Mutating an antibody Fv against a YgiT-type zinc finger protein

The target is a YgiT-type zinc finger protein from a Candidatus Woesearchaeota archaeon.

Target sequence: MIKCYECGKGNLLKKQAEYRQYDILIGKFPAEVCSKCGEVFFSSESVDKIEEKLKKKNLWGLGSQTTIGTSGNSLDIKLGKKLVEFFDLQKGQRVIIEPKSSNRFEVEIVK

Starting Fv, with each chain numbered sequentially: VH: EVQLQESGTELVKPGASVKISCKASGYTFTYDATHWVKQRPEQGLEWIGYINRGFGLLKYNEKFKVKATLTADQSSSTAYMQLNSLTSEDSAVYFCKRTLNPDNPIGYWGQGTTLTVSS VL: DIELTQSPSSLSASLGGKVTITCKASQDIYKYLGWYQHKPGKGPRLLIHYASELQPGIPSRFRGSGSGRDYSFSISNLEGGDIATYYCLQDYKSQTFGGGTKLEIK

Co-folded model of the target and the binder:
């Protein structure tokens, strides 16, 4: 038995573990789970299957880079097509914008 | 501005081990992934693997799964790659690339760590 | 493993000219292919993502196209700053780099 890589105290137990991305259950996959701290470590074979399922579900590569643009006298940010599809965004939907730091803000979609 | 600082140039003897670090600053990474890439001048680039400790993901290129061990310390925003049983074939420049998620092709690259294995 | 055959391994071209680099995968990679520029002493720089998506700040004279197994990358109106080694990268299954193309400009 290998000791946990995170806490160093528990044993790594072979179990099926859930993998979720964006709060979507992707599946359960073989993993090693620490008996004490509960950390989960997926095998390379499991990671291959996770990635394959993410691609089949169109959840791969949702991040993007863009630049601040302009629309008339206002600044804008163009949303990528994958993001629009993921959140099912529609023209006219309301959002709440909240600054989080000097260089970050969050956008919450009001459903 | 996000910056990655890799550990400095290493000169090591055959048979030894080395641990290369990749520390992120200017950004707090909760669920970032770190990829490692090997460059030899005449051989181009080879992907070694990635680690994402936030999601429990660790993946190796089959060629490197015995040679390399990837770890990360999320509290210090530092990823590590240990190379074992060094030979002259391990002399290379090693890059880290950090991304918000393993699936995100957009990320930050380190400047590279030059490893020289000499007798 | 998915192999990428990148051609040519080297190119020499004139300022203002155009070059084309190809990358052929051993199996369908469904446009999960990027193009990187690599200059000595720096980390690789992503130019094109998902076969054809130009990254912010990259001039439109850089173009990518392709699907399935066959992908191409071109640079028009070559400038001295384009001297570099260019790599394709697939990330459909693991990651594989092409062999690289050294570009020299006369």
């Amino acid at each position: 038995m290998i000791k946990c890589y995170e806490c160093g105290k528990g044993n790594l137990l072979k179990k099926q573990a859930e993998y979720r991305q964006y709060d979507i259950l992707i599946g359960k996959f073989p993993a090693e789970v620490c008996s004490k701290c509960g950390e989960v470590f997926f095998s390379s074979e499991s990671v291959d299957k996770i990635e394959e399922k993410l691609k089949k579900k169109n959840l791969w590569g949702l991040g993007s880079q863009t630049t601040i643009g302009t629309s008339g006298n206002s600044l804008d940010i163009k949303l990528g097509k994958k993001l629009v599809e993921f959140f099912d965004l529609q023209k006219g939907q309301r959002v709440i914008i909240e600054p989080k730091s000097s260089n970050r803000f969050e956008v919450e979609i009001v459903k | 501005e996000v910056q990655l600082q890799e550990s400095g140039t290493e000169l090591v003897k055959p048979g030894a081990s080395v641990k290369i670090s990749c520390k992120a600053s200017g950004y707090t990474f909760t669920y970032d992934a770190t990829h490692w890439v090997k460059q030899r001048p005449e051989q181009g680039l080879e992907w070694i693997g990635y680690i994402n400790r936030g999601f429990g993901l660790l993946k190796y290129n089959e060629k490197f799964k015995v040679k390399a061990t990837l770890t990360a310390d999320q509290s210090s925003s530092t990823a590590y790659m240990q190379l074992n049983s060094l030979t002259s074939e391990d002399s290379a420049v090693y890059f880290c690339k950090r991304t918000l998620n393993p699936d995100n092709p957009i990320g930050y690259w380190g400047q590279g760590t030059t490893l020289t294995v000499s007798s | 493993d998915i192999e990428l055959t990148q051609s040519p391994s080297s190119l020499s071209a004139s300022l203002g000219g155009k070059v084309t680099i190809t990358c052929k995968a051993s199996q369908d990679i469904y446009k999960y292919l990027g193009w990187y520029q690599h200059k000595p002493g720096k980390g690789p720089r992503l130019l094109i993502h998902y076969a054809s998506e130009l990254q912010p700040g990259i001039p439109s004279r850089f173009r990518g196209s392709g699907s399935g197994r066959d992908y191409s990358f071109s640079i028009s109106n070559l400038e001295g700053g384009d001297i570099a080694t260019y790599y394709c990268l697939q990330d459909y299954k693991s990651q594989t780099f092409g062999g690289g193309t050294k570009l020299e400009i006369k």

All structures and binding changes here come from computation, and none has been measured.

What happens with heavy Arg53→His/Lys59→Phe? Both sit in CDR-H2, where Arg53 forms salt bridges with target Glu6 and Glu39, and Lys59 with target Asp48 and Glu51.

Result: Predicted affinity falls sharply, and the starting design remains the template. No reliable pose emerges, probably because two positive charges facing an acidic surface disappear together.

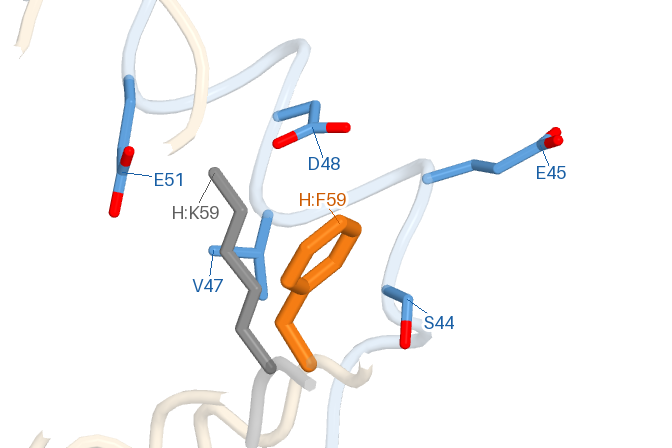
Heavy Lys59→Phe near target Val47, Asp48 and Glu51, with the old side chain gray, the new one orange and target residues blue. Only one of the repeated predictions is pictured each time, with dashes for its possible hydrogen bonds; a bond that most other predictions lack is treated as absent in the text.

How about heavy Gly56→Lys with light Pro56→Arg? The CDR-H2 glycine makes a backbone hydrogen bond with target Phe42, and the CDR-L2 proline rests on target Gln65 and Thr66.

Result: This variant is predicted to bind more tightly and becomes the template. Neither new side chain makes much contact, but the pose shifts: heavy Phe55 now hydrogen-bonds through its backbone to target Tyr19 and packs against Gln21 and Tyr22. That reseating may explain the gain.

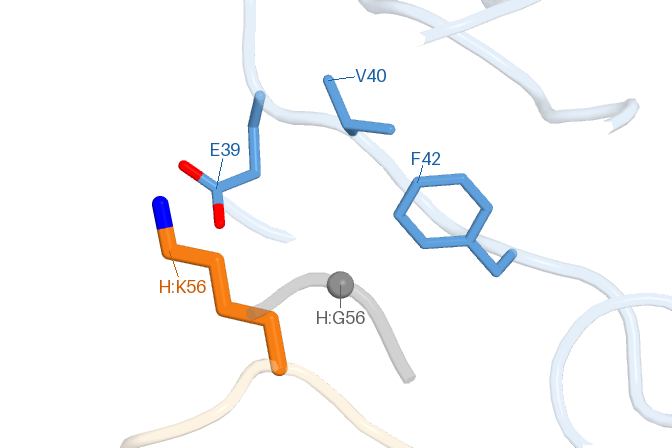
Heavy Gly56→Lys beside target Glu39, Val40 and Phe42.

What does heavy Phe29→Ser/Leu57→Ile do? Phe29 in CDR-H1 only grazes target Gln65, while Leu57 in CDR-H2 lies against target Tyr19, Val47 and Ile50.

Result: Predicted affinity falls, so the template stays. Ser29 brushes target Arg104, and Ile57 keeps only Val47. Branching nearer the backbone may suit this hydrophobic patch less well, though the serine could also contribute.

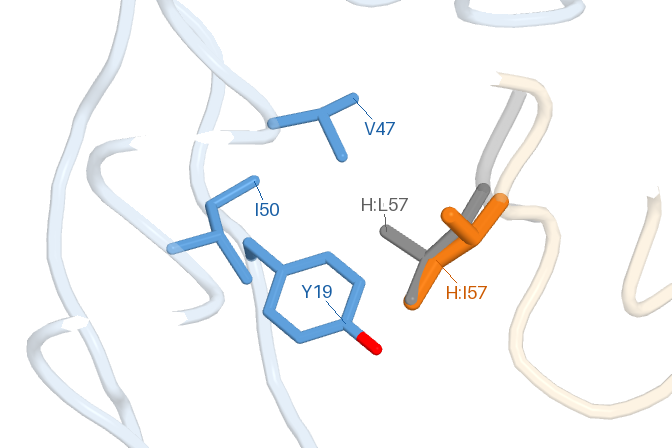
Heavy Leu57→Ile with target Tyr19, Val47 and Ile50.

Where does heavy Tyr108→Phe with light Arg56→Glu/Tyr92→Trp lead? Tyr108 in CDR-H3 hydrogen-bonds to target Gln65, Arg56 skims target Thr67, and the backbone of Tyr92 in CDR-L3 bonds to target Lys55.

Result: Predicted affinity is about level, and the template is kept. Phe108 retains packing without the hydrogen bond, and Glu56 stays peripheral. Trp92 preserves the backbone bond and packs on target Glu52, Lys55 and Lys56, perhaps offsetting the loss.

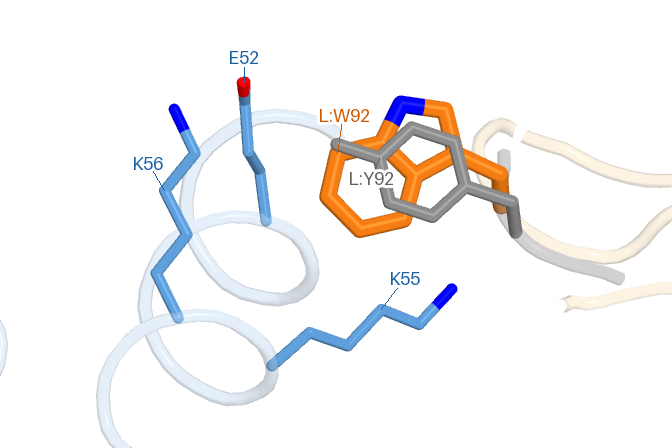
Light Tyr92→Trp alongside target Glu52, Lys55 and Lys56.

And heavy Tyr50→Leu/Asp103→Ser with light Tyr32→Trp? Tyr50 in CDR-H2 hydrogen-bonds to Glu51 on a target helix, Asp103 in CDR-H3 bonds to target Trp60, and Tyr32 in CDR-L1 lightly touches target Lys55.

Result: The variant is predicted to bind far more weakly and is dropped. Its pose is too uncertain to read. Leucine cannot donate a hydrogen bond to Glu51, which is one possible cause among three mutations.

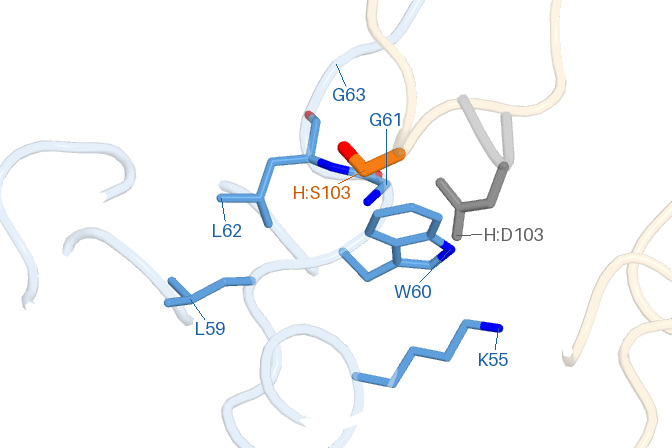
Heavy Asp103→Ser, overlaid on the template's pose, near target Trp60 and Gly61.

What follows from heavy Leu100→Tyr/Ile106→Met with light Tyr92→Arg? In CDR-H3, Leu100 covers the target loop at Gly63, Ser64 and Gln65, and Ile106 meets Gln65. Tyr92 has its backbone bond to target Lys55.

Result: Predicted binding hardly changes, and neither does the template. Tyr100 touches only Gln65, Met106 has no stable contact, and Arg92 keeps the backbone bond. The packing surrendered here seems dispensable.

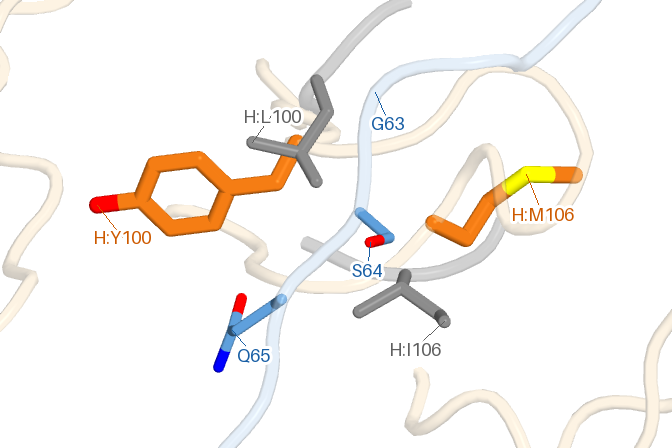
Heavy Leu100→Tyr/Ile106→Met by target Gly63, Ser64 and Gln65.

How does heavy Thr28→Tyr/Lys59→Gly/Asp103→Phe fare? Thr28 in CDR-H1 grazes target Arg104, Lys59 pairs with target Asp48 and Glu51, and Asp103 bonds to target Trp60.

Result: Predicted affinity falls steeply, and the variant is set aside. Tyr28 packs on Arg104, and Phe103 on target Gln21, Leu54 and Trp60, but Gly59 forms no salt bridges. New aromatic contacts apparently cannot make up for the lost charge pairing.

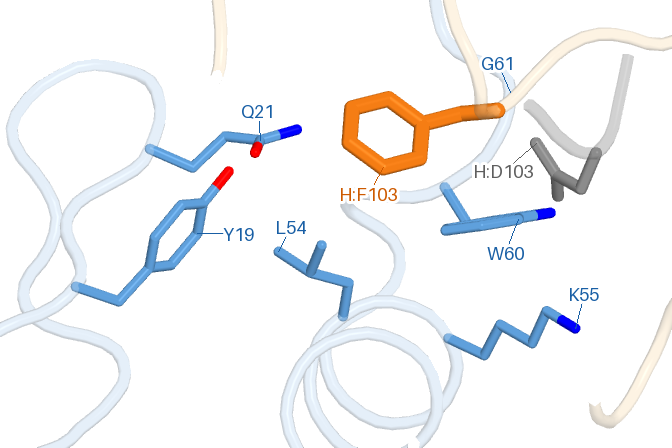
Heavy Asp103→Phe among target Gln21, Leu54 and Trp60.

What about heavy Leu100→Met/Pro102→Gly in CDR-H3? Leu100 lies along target Gly63 to Gln65, and Pro102 against target Trp60.

Result: Predicted affinity rises, and both mutations enter the template. Met100 packs on Gly63 and Ser64, while Gly102 scarcely reaches Trp60. Heavy Asp103 loses its grip on Trp60, but heavy Pro105 gains a backbone hydrogen bond to Gln65. A more flexible loop may settle better here.

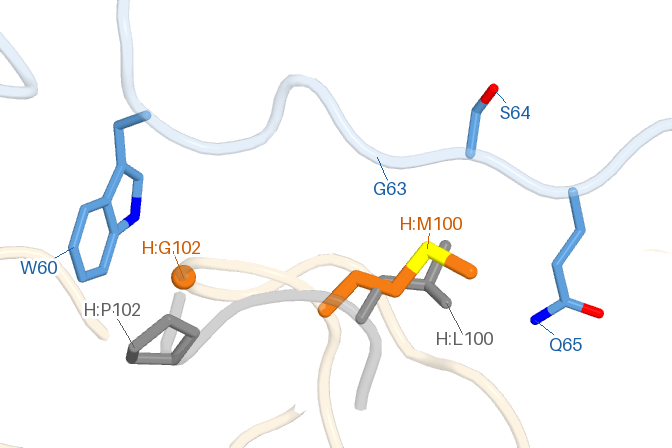
Heavy Leu100→Met/Pro102→Gly with target Trp60 and Gly63 to Gln65.

What comes of heavy Leu57→Ile/Asn101→Glu? Leu57 contacts target Tyr19, Val47 and Ile50, and Asn101 in CDR-H3 hydrogen-bonds to target Tyr22.

Result: The pair is predicted to bind more weakly and is not kept. Glu101 bonds to target Gln21 and the Gly61 backbone and packs on Trp60. However, Ile57 misses Ile50, and heavy Phe55 loses its bond to Tyr19. Both isoleucine variants lose Ile50, which casts suspicion on that mutation without isolating it.

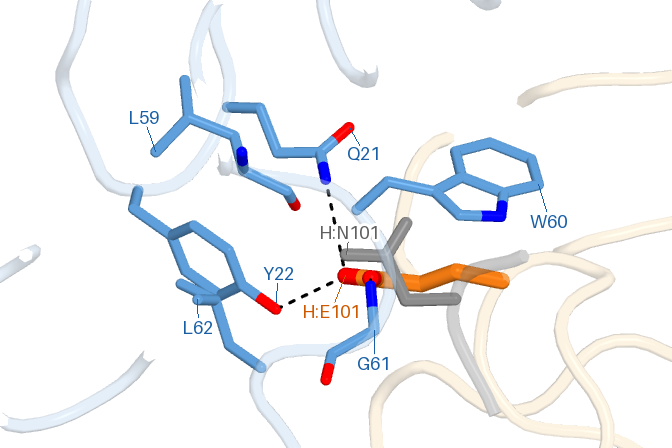
Heavy Asn101→Glu near target Gln21, Tyr22, Trp60 and Gly61.

How does heavy Phe55→Leu/Leu57→Tyr/Asn104→Ser compare? Phe55 engages target Tyr19, Gln21 and Tyr22, Leu57 occupies the adjoining hydrophobic patch, and Asn104 in CDR-H3 bonds to the backbone of target Gly63.

Result: A large fall in predicted affinity leaves the template in place. Leu55 meets target Tyr19 and Glu51, Tyr57 moves toward target Phe42 and Ser44, and Ser104 loses steady contact. The pose shifts and heavy Arg53 parts from target Glu6, suggesting that CDR-H2 no longer fits as before.

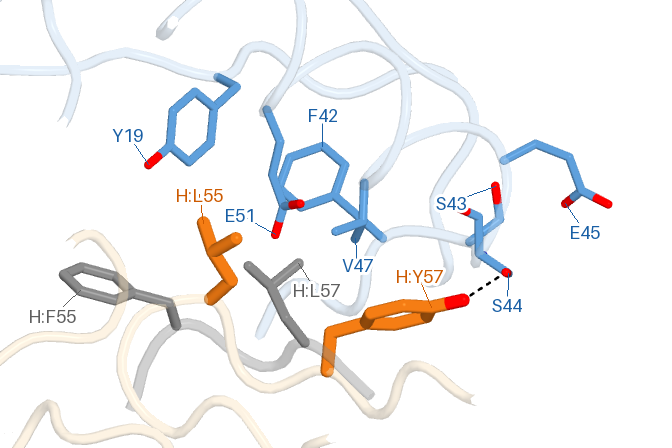
Heavy Leu57→Tyr/Phe55→Leu near target Tyr19, Phe42, Ser44 and Glu51, with the template overlaid on the variant's pose.

What happens with heavy Met100→Ser and light Arg56→Pro/Asp91→Ser? Met100 rests on target Gly63 and Ser64. Arg56 skims target Gln65 to Thr67, and Asp91 in CDR-L3 grazes target Lys55.

Result: The variant is predicted to bind more tightly and takes over as template. Ser100 hydrogen-bonds to the Gly63 backbone, and heavy Gly107 replaces Pro105 in bonding to Gln65. The restored Pro56 and new Ser91 make little or no contact. A small polar group plausibly suits the exposed backbone at Gly63, though the three mutations share the credit.

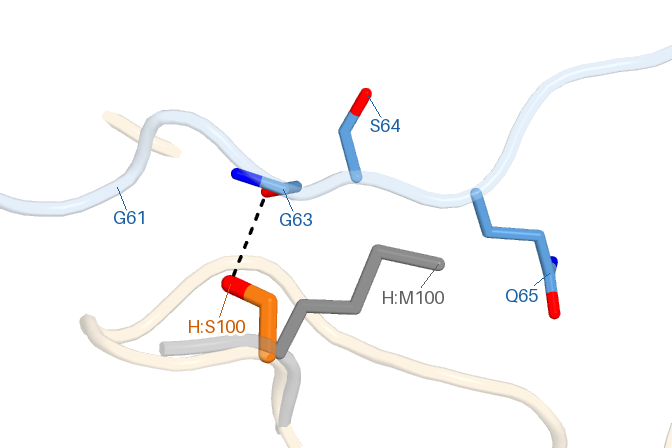
Heavy Met100→Ser beside target Gly61, Gly63, Ser64 and Gln65.

And heavy Lys56→Val with light Tyr32→Asp? In this template, Lys56 forms a salt bridge with Glu39 on a target strand, and Tyr32 packs on target Trp60.

Result: Predicted affinity falls a long way, so neither is adopted. Val56 merely brushes target Val40 and Phe42, and Asp32 hardly reaches Trp60. Although heavy Arg53 picks up Glu39, losing both a positive charge and an aromatic partner probably outweighs that.

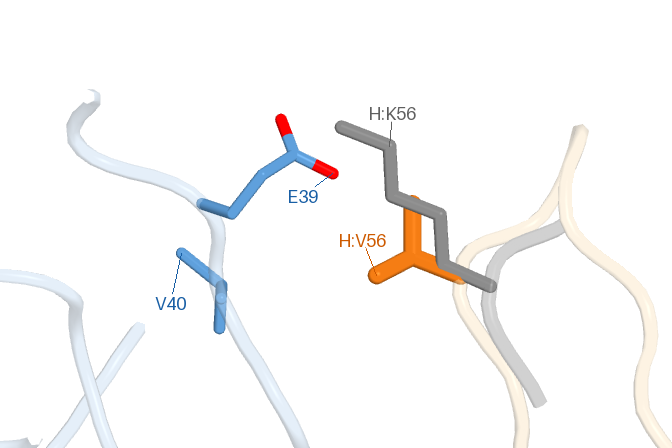
Heavy Lys56→Val next to target Glu39 and Val40.

What does heavy Ser100→Gly/Asn104→Asp do? Both residues hydrogen-bond to the target backbone, Ser100 at Gly63 and Asn104 at Gly61 and Gly63.

Result: Weaker binding is predicted, and the template holds. Neither replacement keeps a steady contact. Glycine has no hydroxyl and aspartate lacks the amide NH, so the likely cost is the loss of donors for backbone carbonyls.

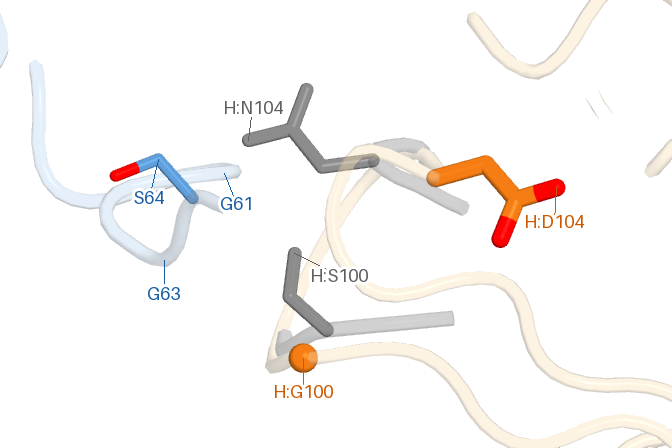
Heavy Asn104→Asp/Ser100→Gly facing target Gly61, Gly63 and Ser64.

How about heavy Tyr50→Leu with light Tyr32→Met? The heavy tyrosine hydrogen-bonds to target Glu51, and the light one lies against target Trp60.

Result: This variant is predicted to bind much more weakly and is discarded. Leu50 barely reaches Glu51, and Met32 packs on target Lys55 instead of Trp60. Greasy side chains seem poor substitutes for the hydroxyl and ring, but their separate costs are unknown.

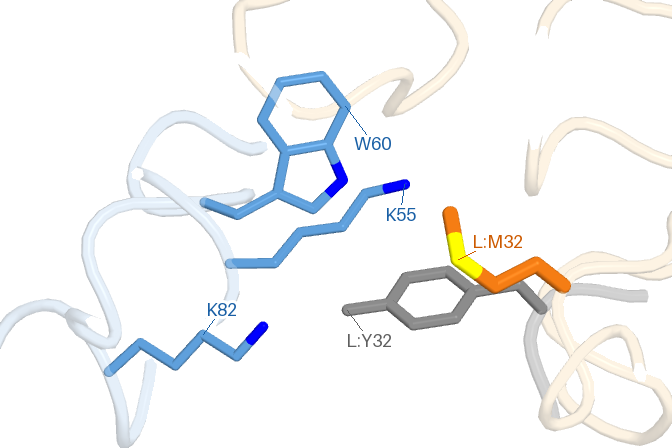
Light Tyr32→Met with target Lys55, Trp60 and Lys82.

Where does heavy Leu57→Val/Leu58→Phe/Asp103→Asn lead? Leu57 sits on target Tyr19, Val47 and Ile50. Its neighbor Leu58 grazes target Phe42, Ser44 and Val47, and Asp103 grazes target Trp60.

Result: Predicted affinity falls heavily, and the template is unchanged. Phe58 reaches target Tyr5 and Phe41, and Asn103 packs on Trp60. Val57 contacts Phe42 and Val47 but abandons Tyr19 and Ile50, while heavy Phe55 and Ser100 lose hydrogen bonds. The new contacts seem to displace more valuable ones.

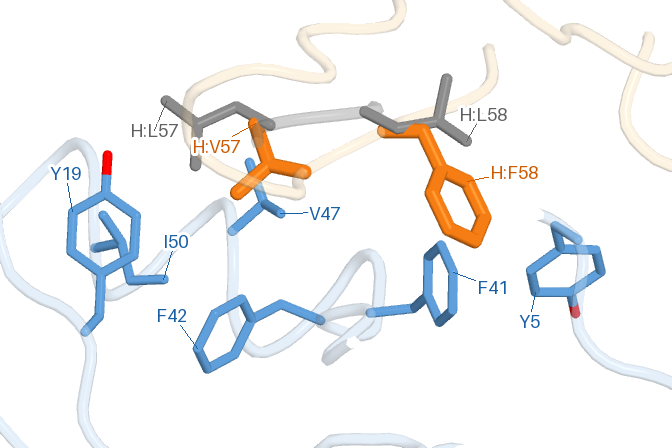
Heavy Leu57→Val/Leu58→Phe among target Tyr5, Tyr19, Phe41, Phe42, Val47 and Ile50.

What comes of heavy Phe55→His/Leu57→Tyr/Ser100→Asp? Phe55 packs on target Gln21 and Tyr22, Leu57 on target Tyr19, Val47 and Ile50, and Ser100 bonds to target Gly63.

Result: Far weaker binding is predicted, and the template stands. His55 bonds to Tyr19 but leaves Gln21 and Tyr22, Tyr57 trades Ile50 for target Phe42, and Asp100 only skims the loop. Disturbed packing and a charge near backbone carbonyls may both contribute.

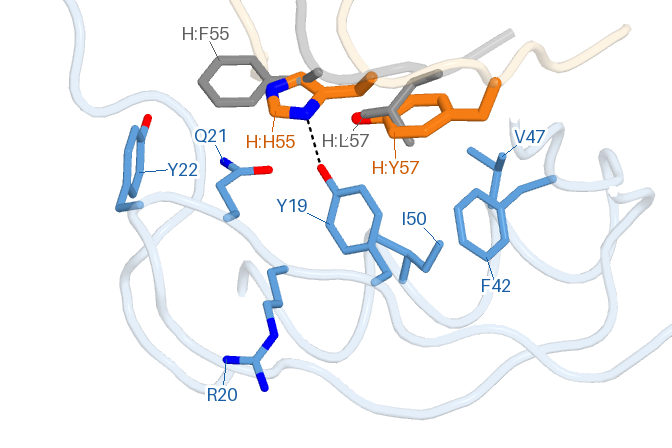
Heavy Leu57→Tyr/Phe55→His near target Tyr19, Gln21, Tyr22, Phe42, Val47 and Ile50.

The best design carries heavy Gly56→Lys/Leu100→Ser/Pro102→Gly and light Asp91→Ser. It has a confidently modelled interface and is predicted to bind far more tightly than the starting Fv.

Its sequence: VH: EVQLQESGTELVKPGASVKISCKASGYTFTYDATHWVKQRPEQGLEWIGYINRGFKLLKYNEKFKVKATLTADQSSSTAYMQLNSLTSEDSAVYFCKRTSNGDNPIGYWGQGTTLTVSS VL: DIELTQSPSSLSASLGGKVTITCKASQDIYKYLGWYQHKPGKGPRLLIHYASELQPGIPSRFRGSGSGRDYSFSISNLEGGDIATYYCLQSYKSQTFGGGTKLEIK

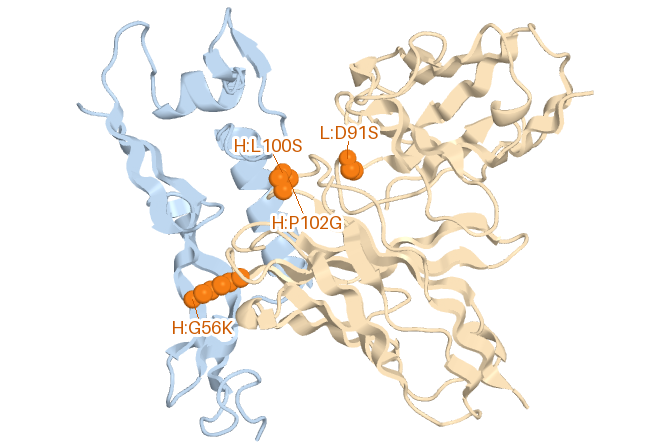
The whole complex, with the target pale blue, the Fv pale orange and side chains that differ from the start as orange spheres.

So what does this target want? Since mutations always came in groups, the answers are inferences. The predictions favor a positively charged CDR-H2, with heavy Arg53, Lys56 and Lys59 facing target Glu6, Glu39 and Asp48/Glu51, and the hydroxyl of heavy Tyr50 also serving Glu51. They favor an aromatic ring at heavy 55 against target Gln21 and Tyr22, and leucine at heavy 57, where no replacement tried reaches target Ile50.

In CDR-H3, they favor flexibility at heavy 102 and neutral hydrogen-bond donors at heavy 100 and 104 for the target backbone at Gly61 and Gly63. Light Tyr32 supplies a ring for target Trp60, while light 92 tolerates different side chains, probably because its backbone bonds to target Lys55. The predictions argue against stripping the CDR-H2 charges, replacing heavy Tyr50 and light Tyr32 together, putting aspartate against the Gly63 loop, or trading established contacts for extra aromatic bulk.